Heavy-chain and light-chain mutations in an antibody Fv against an ArnR1-like winged helix-turn-helix protein

The target is the ArnR1-like winged helix-turn-helix domain-containing protein from Candidatus Lokiarchaeota archaeon.

Target sequence: MEVYTPGFNKIKELIMNEILKFIGQRLEASSRRINEFVLELKNEKIKEDRAFELIDFTYSSPYSSQVDDLLFDMVRRCIVKETRNGYKLTSHGLELVSSL

Starting design, heavy-chain and light-chain variable domains, each numbered sequentially from its first residue: VH: QVQLLESGGKLVKPGGSLRLSCAASGFTFSDSHMIWIRQAPGKGLEWISYIDAYYGDTIYADSLMGRFTISRDNAKNSLYLQMNSLRTEDTAVYYCARRKVLSPFSTERTPYSVHWGQGTLVTVSS VL: DIVMTQSPLSLPVTPGEPASISCRSSQSLLSYLGNRLREWYLQKPGQSPQLLIYLVSNRASGVPDRFSGSGSGTDFTLKISRVEAEDAGVYYCMQRVGGSSTFGGGTKVEIK

Computed backbone of the complex, before any changes:
């Protein structure tokens, strides 16, 4: 059994791209703001694609371990870098987002 | 190699309708944002419309006033522009263009690129 | 709405000499990303446009290093360090705003 379903892998790329755009508009974004943004994205997009059901958030303080896993993966791929206040795009991240 | 070929441009009377096509090959069509740009004879470039790769969301230039509709058929590797209520000022060469969406999962760093077709002439005249 | 103003409209240049083309937007985009989504295109006679510069200063694949881009605020500039005959054509600046685009009016570069 694979760790990810085919549906989540497609959604993973879409979410990463939306996170990149979100960070790019703000120069820098905190993990909390990114989680809030992805929750809003999920609620909007689940009407069109039920694969968004695969992203889980805590009830009281929007948090998703899957969003944090994506952010960790983006750091490992040198797409973003962690800062004191959150995350910023690298030059590679900026090039990716410029194609979006 | 990336190829984009527009077709369907012809002489049309004012008030008429026309559908342009853009046939794509040499790349993964479903992973590209697609764009229509036009150029009136002897004039500059004018962006017309955009359709995204993932959501199919569309955006149009305000000057079109809802007269044009962009669409795509990923199974046929084709982009379309439906033009209604045509006016003489719509006379132009119409280009399709492709903006490659770079994947964050790719192991190779493919540079950003934009490719244009060769254009198709639409003439709107009595 | 954003209006892109290019200058000069026409630029006759002697081969081997430098050339500079400026583009000015009617208002600054406020986001970091918005201010960096600026491109330059060249349309050679009888050809479709081709991308030269993206993200203000990045050369597209295959573009010679004599082309360079820069910019700040509402202004951005394309420079050619030593113009060659094959550089003749009309140069367009472009600004992306959200999913839309705005082109400048063009600068015709003629080789004398």
């Amino acid at each position: 059994m694979e760790v990810y379903t085919p549906g989540f892998n497609k959604i993973k790329e879409l979410i990463m791209n939306e996170i990149l755009k979100f960070i790019g508009q703000r120069l820098e974004a905190s993990s909390r703001r990114i989680n809030e943004f992805v929750l809003e994205l999920k609620n909007e997009k689940i009407k069109e694609d039920r694969a968004f059901e695969l992203i889980d958030f805590t009830y009281s303080s929007p948090y998703s371990s899957q969003v944090d896993d994506l952010l960790f993966d983006m750091v490992r791929r040198c797409i973003v870098k962690e800062t004191r206040n959150g995350y910023k795009l690298t030059s590679h991240g900026l090039e990716l987002v410029s194609s979006l | 190699q990336v190829q984009l070929l527009e077709s369907g441009g012809k002489l049309v009377k004012p008030g008429g309708s026309l559908r342009l096509s853009c046939a794509a090959s040499g790349f993964t069509f479903s992973d590209s944002h697609m764009i229509w740009i036009r150029q009136a004879p002897g004039k500059g470039l004018e962006w017309i419309s955009y359709i995204d790769a993932y959501y199919g969301d569309t955006i149009y230039a305000d000057s079109l006033m809802g007269r044009f509709t962009i669409s795509r058929d990923n199974a046929k590797n084709s982009l379309y522009l439906q033009m209604n209520s045509l006016r003489t000022e719509d006379t132009a060469v119409y280009y399709c263009a492709r903006r490659k969406v770079l994947s964050p999962f790719s192991t190779e760093r493919t540079p950003y690129s934009v490719h244009w077709g060769q254009g198709t002439l639409v003439t709107v005249s009595s | 709405d954003i209006v892109m103003t290019q200058s000069p409209l026409s630029l006759p240049v002697t081969p081997g000499e430098p050339a500079s083309i400026s583009c000015r937007s009617s208002q600054s985009l406020l986001s970091y990303l918005g201010n960096r989504l600026r491109e330059w295109y060249l349309q050679k006679p009888g050809q479709s446009p081709q991308l030269l510069i993206y993200l203000v200063s990045n050369r597209a694949s295959g573009v010679p290093d004599r082309f360079s881009g820069s910019g700040s605020g509402t202004d951005f500039t394309l420079k050619i360090s030593r113009v060659e005959a094959e550089d003749a054509g009309v140069y367009y600046c472009m600004q992306r705003v959200g999913g839309s685009s705005t082109f400048g009016g063009g600068t015709k570069v003629e080789i004398k």

The structures and binding outcomes described here were all computed by a structure prediction model; none was measured in a laboratory.

The first variant carried heavy-chain P111I with light-chain S31K and Y32V. Together they were predicted to be strongly harmful, so the starting design remained the parent. In the parent, light-chain Tyr32 lay against target Leu27 and light-chain Ser31 against target Gln25, while heavy-chain Pro111 only skimmed target Glu95. The variant's modelled placement was too uncertain for its new contacts to be read. Valine is smaller than tyrosine and has no aromatic ring, so it may have covered Leu27 less well.

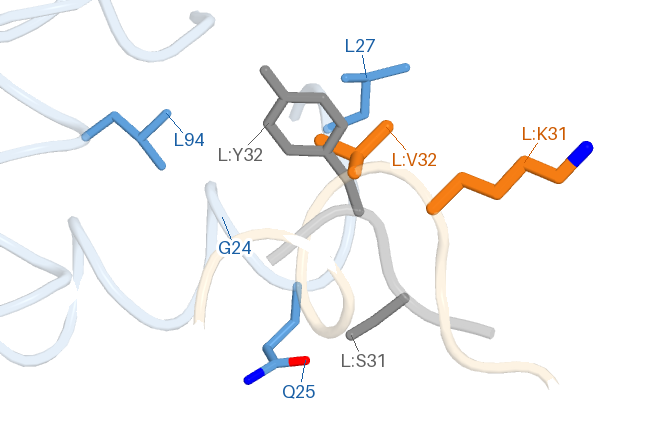
Close-up of light-chain Y32V and S31K laid onto the earlier design's pose, with the old side chains gray, the new ones orange and target residues Gly24, Gln25, Leu27 and Leu94 blue. These views use one predicted model apiece and draw its polar contacts as dashes; only those that persist from model to model count as bonds in the text.

The next variant combined heavy-chain H33I, P104V and F105Y. This set was predicted to be helpful, and it became the new parent. Ile33 kept the contact with target Leu100 that His33 had made. Val104 held on to target Glu13 and Met16 and added Ile79 and Leu96. Tyr105 also stayed on Glu13 and Met16, but exchanged Lys12 for Arg77. Elsewhere, heavy-chain Tyr54 gained target Lys10 and a hydrogen bond to Asp49, and heavy-chain Asp57 formed a salt bridge with Lys45. An apolar side chain plausibly suits Leu100 better than histidine does, but the three mutations were not tested apart.

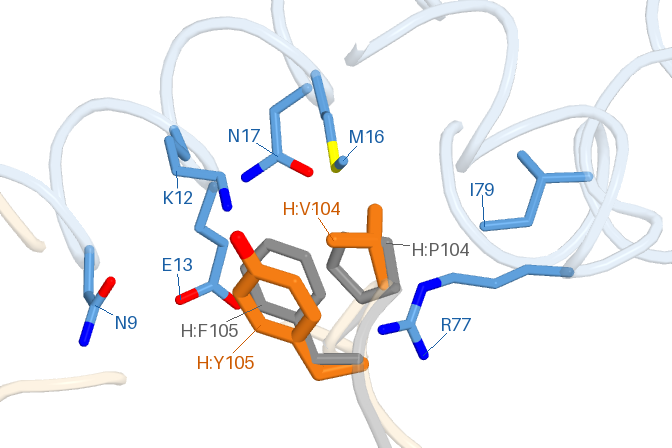
Close-up of heavy-chain P104V and F105Y, with target residues Asn9, Lys12, Glu13, Met16, Asn17, Arg77 and Ile79.

Then came heavy-chain Y55E, R99F and Y112R, a combination predicted to be strongly harmful; the parent was kept. Tyr55 had rested on target Leu14, Lys45 and Glu48, and Tyr112 on target Ser98 and Ser99. The side chain of Arg99 had hydrogen-bonded to the backbone of target Leu100. No reliable placement was modelled for the replacements. Phenylalanine's side chain cannot form a hydrogen bond like that of Arg99, which may be part of the cause.

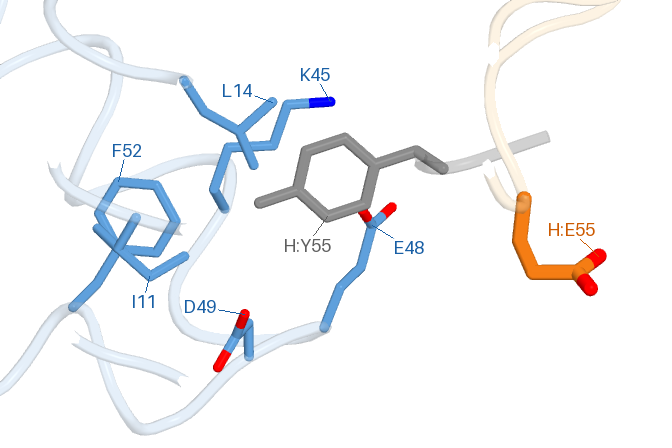
Close-up of heavy-chain Y55E laid onto the earlier design's pose, with target residues Ile11, Leu14, Lys45, Glu48, Asp49 and Phe52.

Another variant changed only the light-chain, with S31D, Y54W and R96H. The prediction was strong harm, and the parent did not change. Ser31 had sat on target Gln25, Tyr54 had contacted and hydrogen-bonded target Glu95, and the Arg96 side chain had hydrogen-bonded to the backbone of target Ser98 and Leu100. The new contacts could not be read with confidence. Histidine is smaller than arginine and may not have been able to hold both of those bonds.

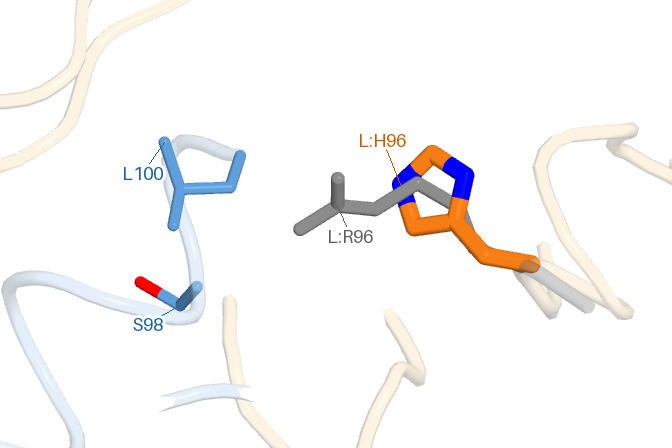
Close-up of light-chain R96H laid onto the earlier design's pose, with target residues Ser98 and Leu100.

Heavy-chain D57W, R99Q and K100Q were tried next, and were predicted to be strongly harmful as a group. The parent stood. It had used Asp57 for the salt bridge with target Lys45 and Arg99 for the hydrogen bond to the backbone of Leu100, while Lys100 merely grazed target Ser99. The variant's own placement was unclear. Glutamine can still hydrogen-bond, but it is shorter than arginine and uncharged, so it may have been a poor stand-in at position 99.

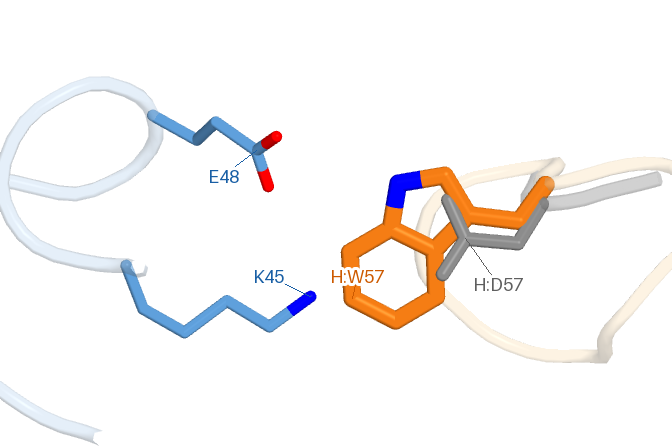
Close-up of heavy-chain D57W laid onto the earlier design's pose, with target residues Lys45 and Glu48.

In the following variant, heavy-chain D31N and V101I were joined by light-chain L55M. They were predicted to be plainly harmful, though less so than the sets before that failed, and were not carried forward. The antibody also settled differently on the target, so single contacts are hard to compare. Heavy-chain Asp31 had made a salt bridge with target Lys10; Asn31 made no lasting contact. Ile101 moved to target Ser91 and Leu94, where Val101 had only brushed Ser99 and Leu100. Light-chain Met55 met Ser99 instead of Leu94, Glu95 and Ser98. Asparagine has no charge to offer Lys10, which may have contributed.

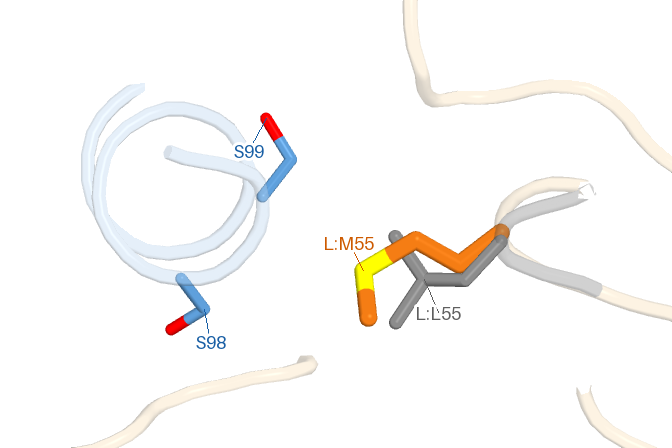
Close-up of light-chain L55M, with the old binder laid onto the new pose and target residues Ser98 and Ser99.

Heavy-chain R99Q returned, this time with L102F and Y105L. This trio, too, was predicted to be strongly harmful, leaving the parent in place. Leu102 had covered target Glu95, Leu96 and Ser99, and its backbone had hydrogen-bonded to Ser99. Tyr105 had lain against target Glu13, Met16 and Arg77, and Arg99 had held the backbone of Leu100. No dependable new contacts were modelled. Leucine lacks tyrosine's ring and hydroxyl, and so probably suited the mixed surface under position 105 less well.

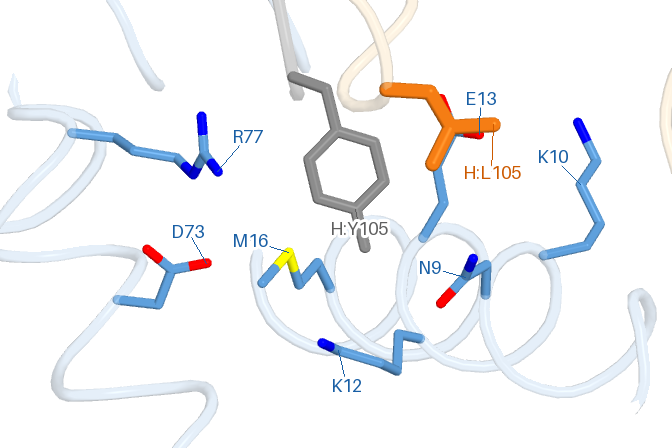
Close-up of heavy-chain Y105L laid onto the earlier design's pose, with target residues Asn9, Lys10, Lys12, Glu13, Met16, Asp73 and Arg77.

The next variant paired heavy-chain Y112W with light-chain R36Y and Y54H. Strong harm was predicted, and the parent was retained. Heavy-chain Tyr112 had rested on target Ser98 and Ser99, and light-chain Tyr54 had hydrogen-bonded target Glu95, whereas light-chain Arg36 had little contact with target Leu94. The replacements had no trustworthy placement. Tryptophan is bulkier than tyrosine and may have fitted poorly beside the two serines.

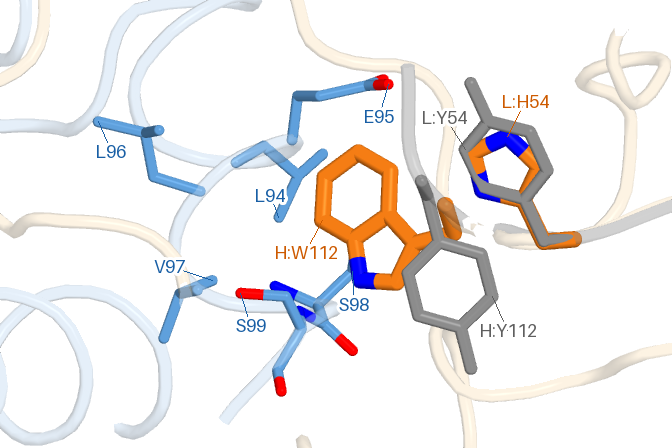
Close-up of heavy-chain Y112W and light-chain Y54H laid onto the earlier design's pose, with target residues Leu94, Glu95, Leu96, Val97, Ser98 and Ser99.

Heavy-chain Y55W and R99I were then combined with light-chain Y54K. The predicted effect was strongly harmful, and the parent went unchanged. The contacts at stake were those of heavy-chain Tyr55 with target Leu14, Lys45 and Glu48, of Arg99 with the backbone of Leu100, and of light-chain Tyr54 with Glu95. What replaced them could not be read. Isoleucine's side chain cannot hydrogen-bond, a likely weakness at position 99.

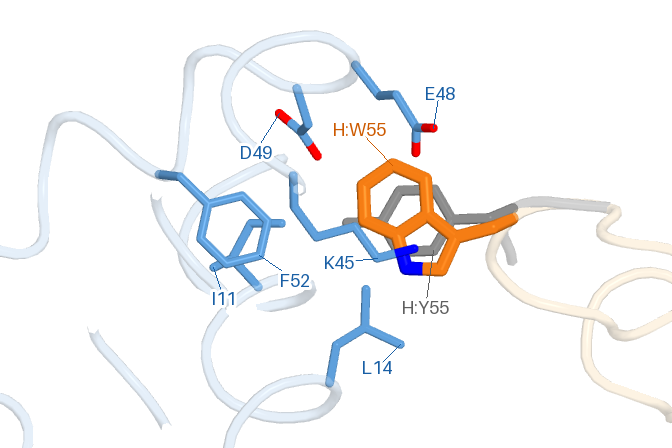
Close-up of heavy-chain Y55W laid onto the earlier design's pose, with target residues Ile11, Leu14, Lys45, Glu48, Asp49 and Phe52.

Heavy-chain I33V was tested alongside light-chain S31V and N58M. The set was predicted to be plainly harmful and was dropped. The pose shifted again. Heavy-chain Val33 left target Leu100 and only grazed Ser91. Light-chain Val31 lost target Gln25, and Met58 lost the slight contact that Asn58 had made with Glu95. Valine is apolar, which may be a poor match for the polar Gln25.

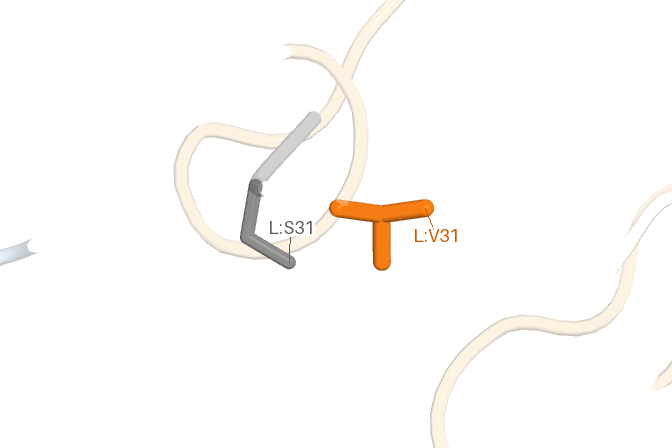
Close-up of light-chain S31V, with the old binder laid onto the new pose and no target residue close enough to be drawn.

The heavy-chain alone was altered in the next variant, by Y54W, V101T and L102S. These mutations were predicted to be strongly harmful, and the parent was kept. Trp54 lost the hydrogen bond to target Asp49 and made only weak contact with Lys10, Leu14, Asn17 and Leu100. Thr101 still just brushed Ser99. Ser102 kept its backbone hydrogen bond to Ser99, but its side chain no longer covered Glu95, Leu96 and Ser99. Heavy-chain Tyr55 also lost Lys45, and Tyr105 lost Arg77. Serine is small and polar, so it probably left Leu96 poorly covered.

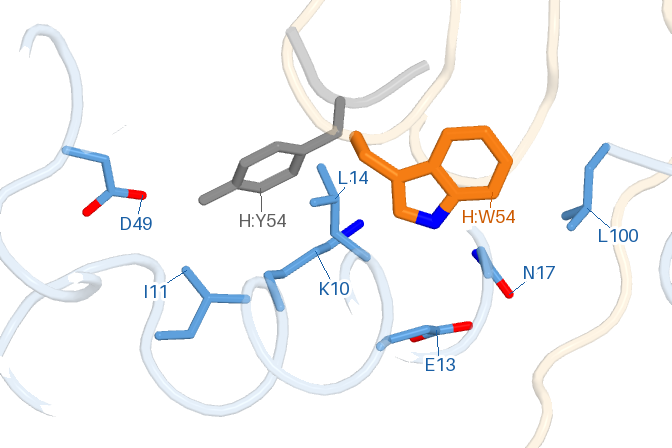
Close-up of heavy-chain Y54W, with target residues Lys10, Ile11, Glu13, Leu14, Asn17, Asp49 and Leu100.

Heavy-chain D57T came together with light-chain S31N and G99N. The combination was predicted to be helpful, and it replaced the parent. The contacts do not explain the gain. Thr57 gave up the salt bridge with target Lys45 and touched nothing lasting, Asn31 stayed on target Gln25 as Ser31 had, and position 99 had no steady contact before or after. At most, the salt bridge seems not to have been essential.

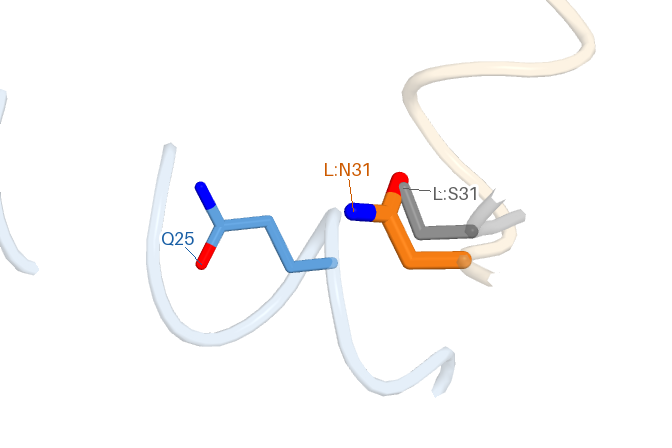
Close-up of light-chain S31N, with target residue Gln25.

Heavy-chain Y54Q and L102W were next joined by light-chain Y54F. Strong harm was predicted for the three, and the parent held. Heavy-chain Tyr54 had contacted target Lys10 and Leu14 and hydrogen-bonded Asp49; Leu102 had covered Glu95, Leu96 and Ser99; light-chain Tyr54 had hydrogen-bonded Glu95. The variant gave no clear placement. Phenylalanine lacks tyrosine's hydroxyl and so cannot replace the bond to Glu95, one possible reason for the result.

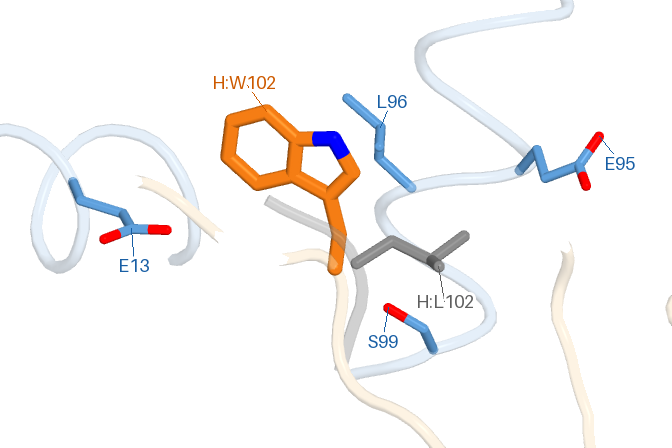
Close-up of heavy-chain L102W laid onto the earlier design's pose, with target residues Glu13, Glu95, Leu96 and Ser99.

Another heavy-chain variant held I33Y, S103L and Y112R. It was predicted to be plainly harmful, and none of its mutations was adopted. Tyr33 remained on target Leu100. Arg112 stayed on Ser98 and Ser99 and gained side-chain hydrogen bonds to Ser98, but the backbone bond to Glu95 was gone. Leu103 replaced a hydrogen bond to target Glu13 with faint contact. Heavy-chain Tyr54 lost Leu14, Tyr55 lost Asp49 and Val104 lost Glu13. Leucine's inability to hydrogen-bond Glu13 may have counted against the set.

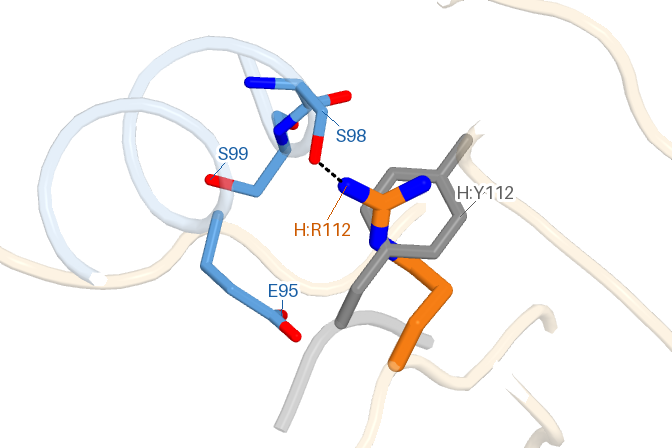
Close-up of heavy-chain Y112R, with target residues Glu95, Ser98 and Ser99.

Heavy-chain Y54F and P111T were then tried with light-chain R96K. They were predicted to be strongly harmful, so the parent remained. Tyr54 had contacted target Lys10 and Leu14 and hydrogen-bonded Asp49, Pro111 had skimmed Glu95, and light-chain Arg96 had bonded to the backbone of Ser98 and Leu100. The new contacts were not resolved. Without a hydroxyl, Phe54 could not have hydrogen-bonded Asp49, which may have mattered.

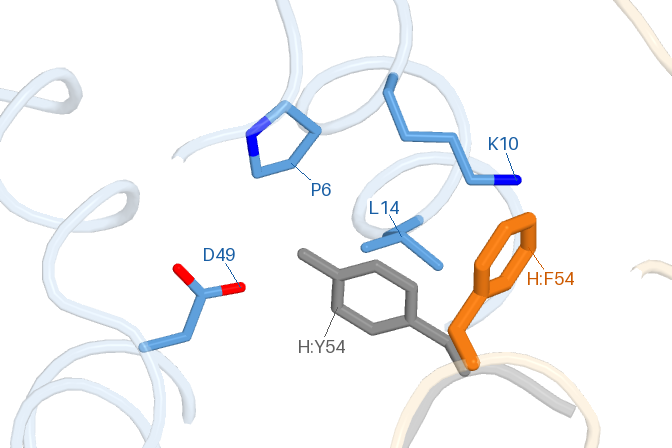
Close-up of heavy-chain Y54F laid onto the earlier design's pose, with target residues Pro6, Lys10, Leu14 and Asp49.

Heavy-chain Y55W was tested again, now with T110I and P111V. Once more the prediction was strong harm, and the parent was unchanged. Tyr55 had contacted target Lys45 and Asp49 and hydrogen-bonded Asp49, while Thr110 and Pro111 had only light contact with Glu95. The variant's placement was too doubtful to interpret. Tryptophan is larger than tyrosine and may not have fitted the same space.

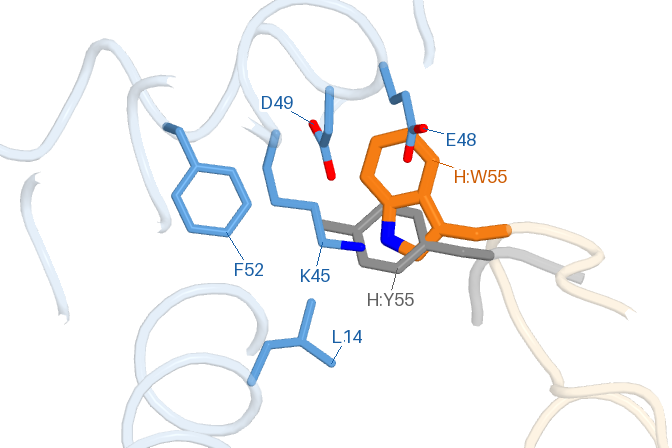
Close-up of heavy-chain Y55W laid onto the earlier design's pose, with target residues Leu14, Lys45, Glu48, Asp49 and Phe52.

Heavy-chain L102I was combined with light-chain Y32W and L55E. The result was predicted to be strongly harmful, and the parent was kept. Heavy-chain Leu102 had covered Glu95, Leu96 and Ser99. Light-chain Tyr32 had lain on target Leu27 and paired backbone to backbone with Gln25, and light-chain Leu55 had touched Leu94, Glu95 and Ser98. Nothing reliable could be read afterwards. A glutamate at position 55 would bring negative charge near Glu95, a plausible source of repulsion.

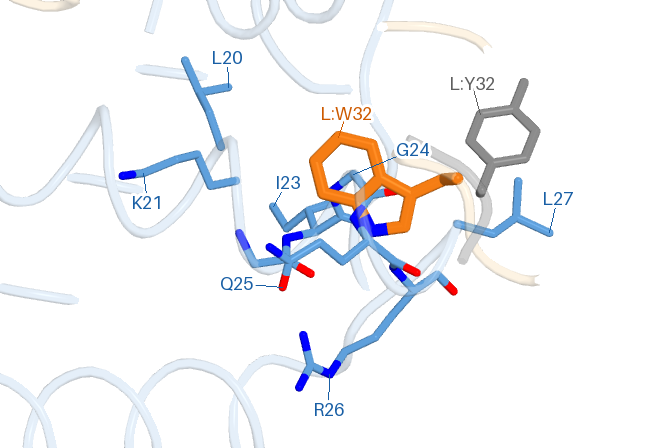
Close-up of light-chain Y32W laid onto the earlier design's pose, with target residues Leu20, Lys21, Phe22, Ile23, Gly24, Gln25, Arg26 and Leu27.

The last variant contained heavy-chain K100L and Y105R with light-chain L33A. It was predicted to be strongly harmful and was not adopted. Leu100 grazed target Ser99 just as Lys100 had. Arg105 kept Glu13 but lost Met16 and the side-chain bond to the backbone of Asn9, though its own backbone now bonded to Arg77. Light-chain Ala33 kept its backbone pairing with Gly24 but lost Gln25 and Val97. Heavy-chain Val104 lost Ile79, and Tyr112 lost its backbone bond to Glu95. Placing arginine near Arg77 sets like charges together, which may have been unfavorable.

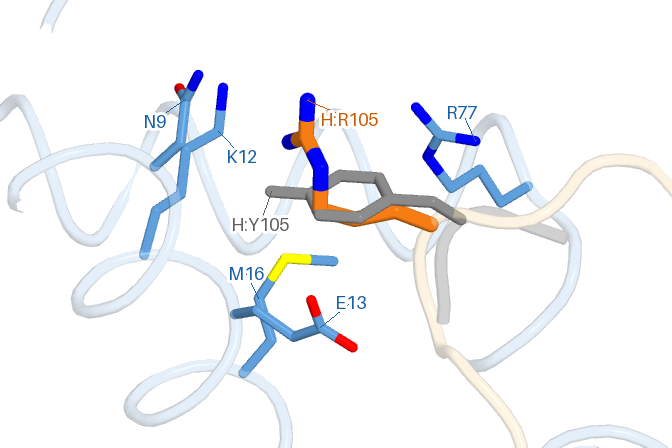
Close-up of heavy-chain Y105R, with target residues Asn9, Lys12, Glu13, Met16 and Arg77.

The best design overall was therefore the parent formed by heavy-chain H33I, P104V, F105Y and D57T with light-chain S31N and G99N. It was predicted to bind far better than the starting design, with moderate confidence in the modelled interface.

Final design: VH: QVQLLESGGKLVKPGGSLRLSCAASGFTFSDSIMIWIRQAPGKGLEWISYIDAYYGTTIYADSLMGRFTISRDNAKNSLYLQMNSLRTEDTAVYYCARRKVLSVYSTERTPYSVHWGQGTLVTVSS VL: DIVMTQSPLSLPVTPGEPASISCRSSQSLLNYLGNRLREWYLQKPGQSPQLLIYLVSNRASGVPDRFSGSGSGTDFTLKISRVEAEDAGVYYCMQRVGNSSTFGGGTKVEIK

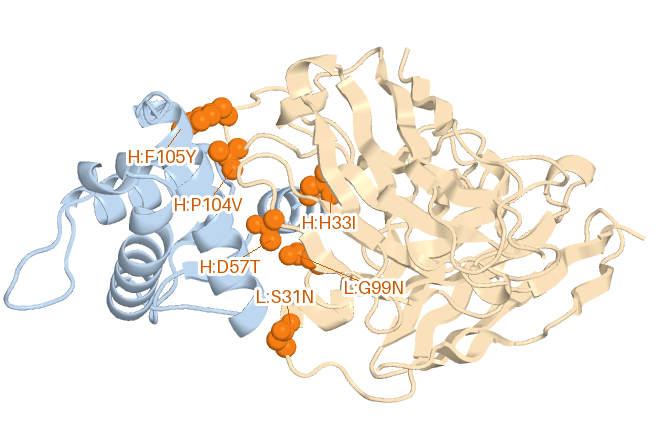
The whole final complex, with the target pale blue, the binder pale orange and the side chains that differ from the start shown as orange spheres.

What the predictions favor for this target is a mix of apolar cover and well-placed hydrogen bonds. On the heavy-chain, they favor isoleucine at 33 over Leu100, leucine at 102 over Leu96, and valine at 104 beside Met16, Ile79 and Leu96. They favor tyrosine at 54 and 55, near Asp49, at 105, over Glu13, Met16 and Arg77, and at 112, beside Ser98 and Ser99. Arginine at 99 is favored for its bond to the backbone of Leu100. On the light-chain, they favor tyrosine at 32 for Leu27 and at 54 for Glu95, leucine at 33 and 55, and arginine at 96 for the backbone of Ser98 and Leu100. A small polar residue, serine or asparagine, suits light-chain 31 beside Gln25. Heavy-chain 57 appears more tolerant, since threonine was accepted there. The changes to avoid are tryptophan, or the loss of the hydroxyl, at the contacting tyrosines; substitutes for Arg99 or Arg96; and glutamate at light-chain 55, near Glu95. These cautions remain tentative, because every mutation was tested in a group of three and no single one was isolated.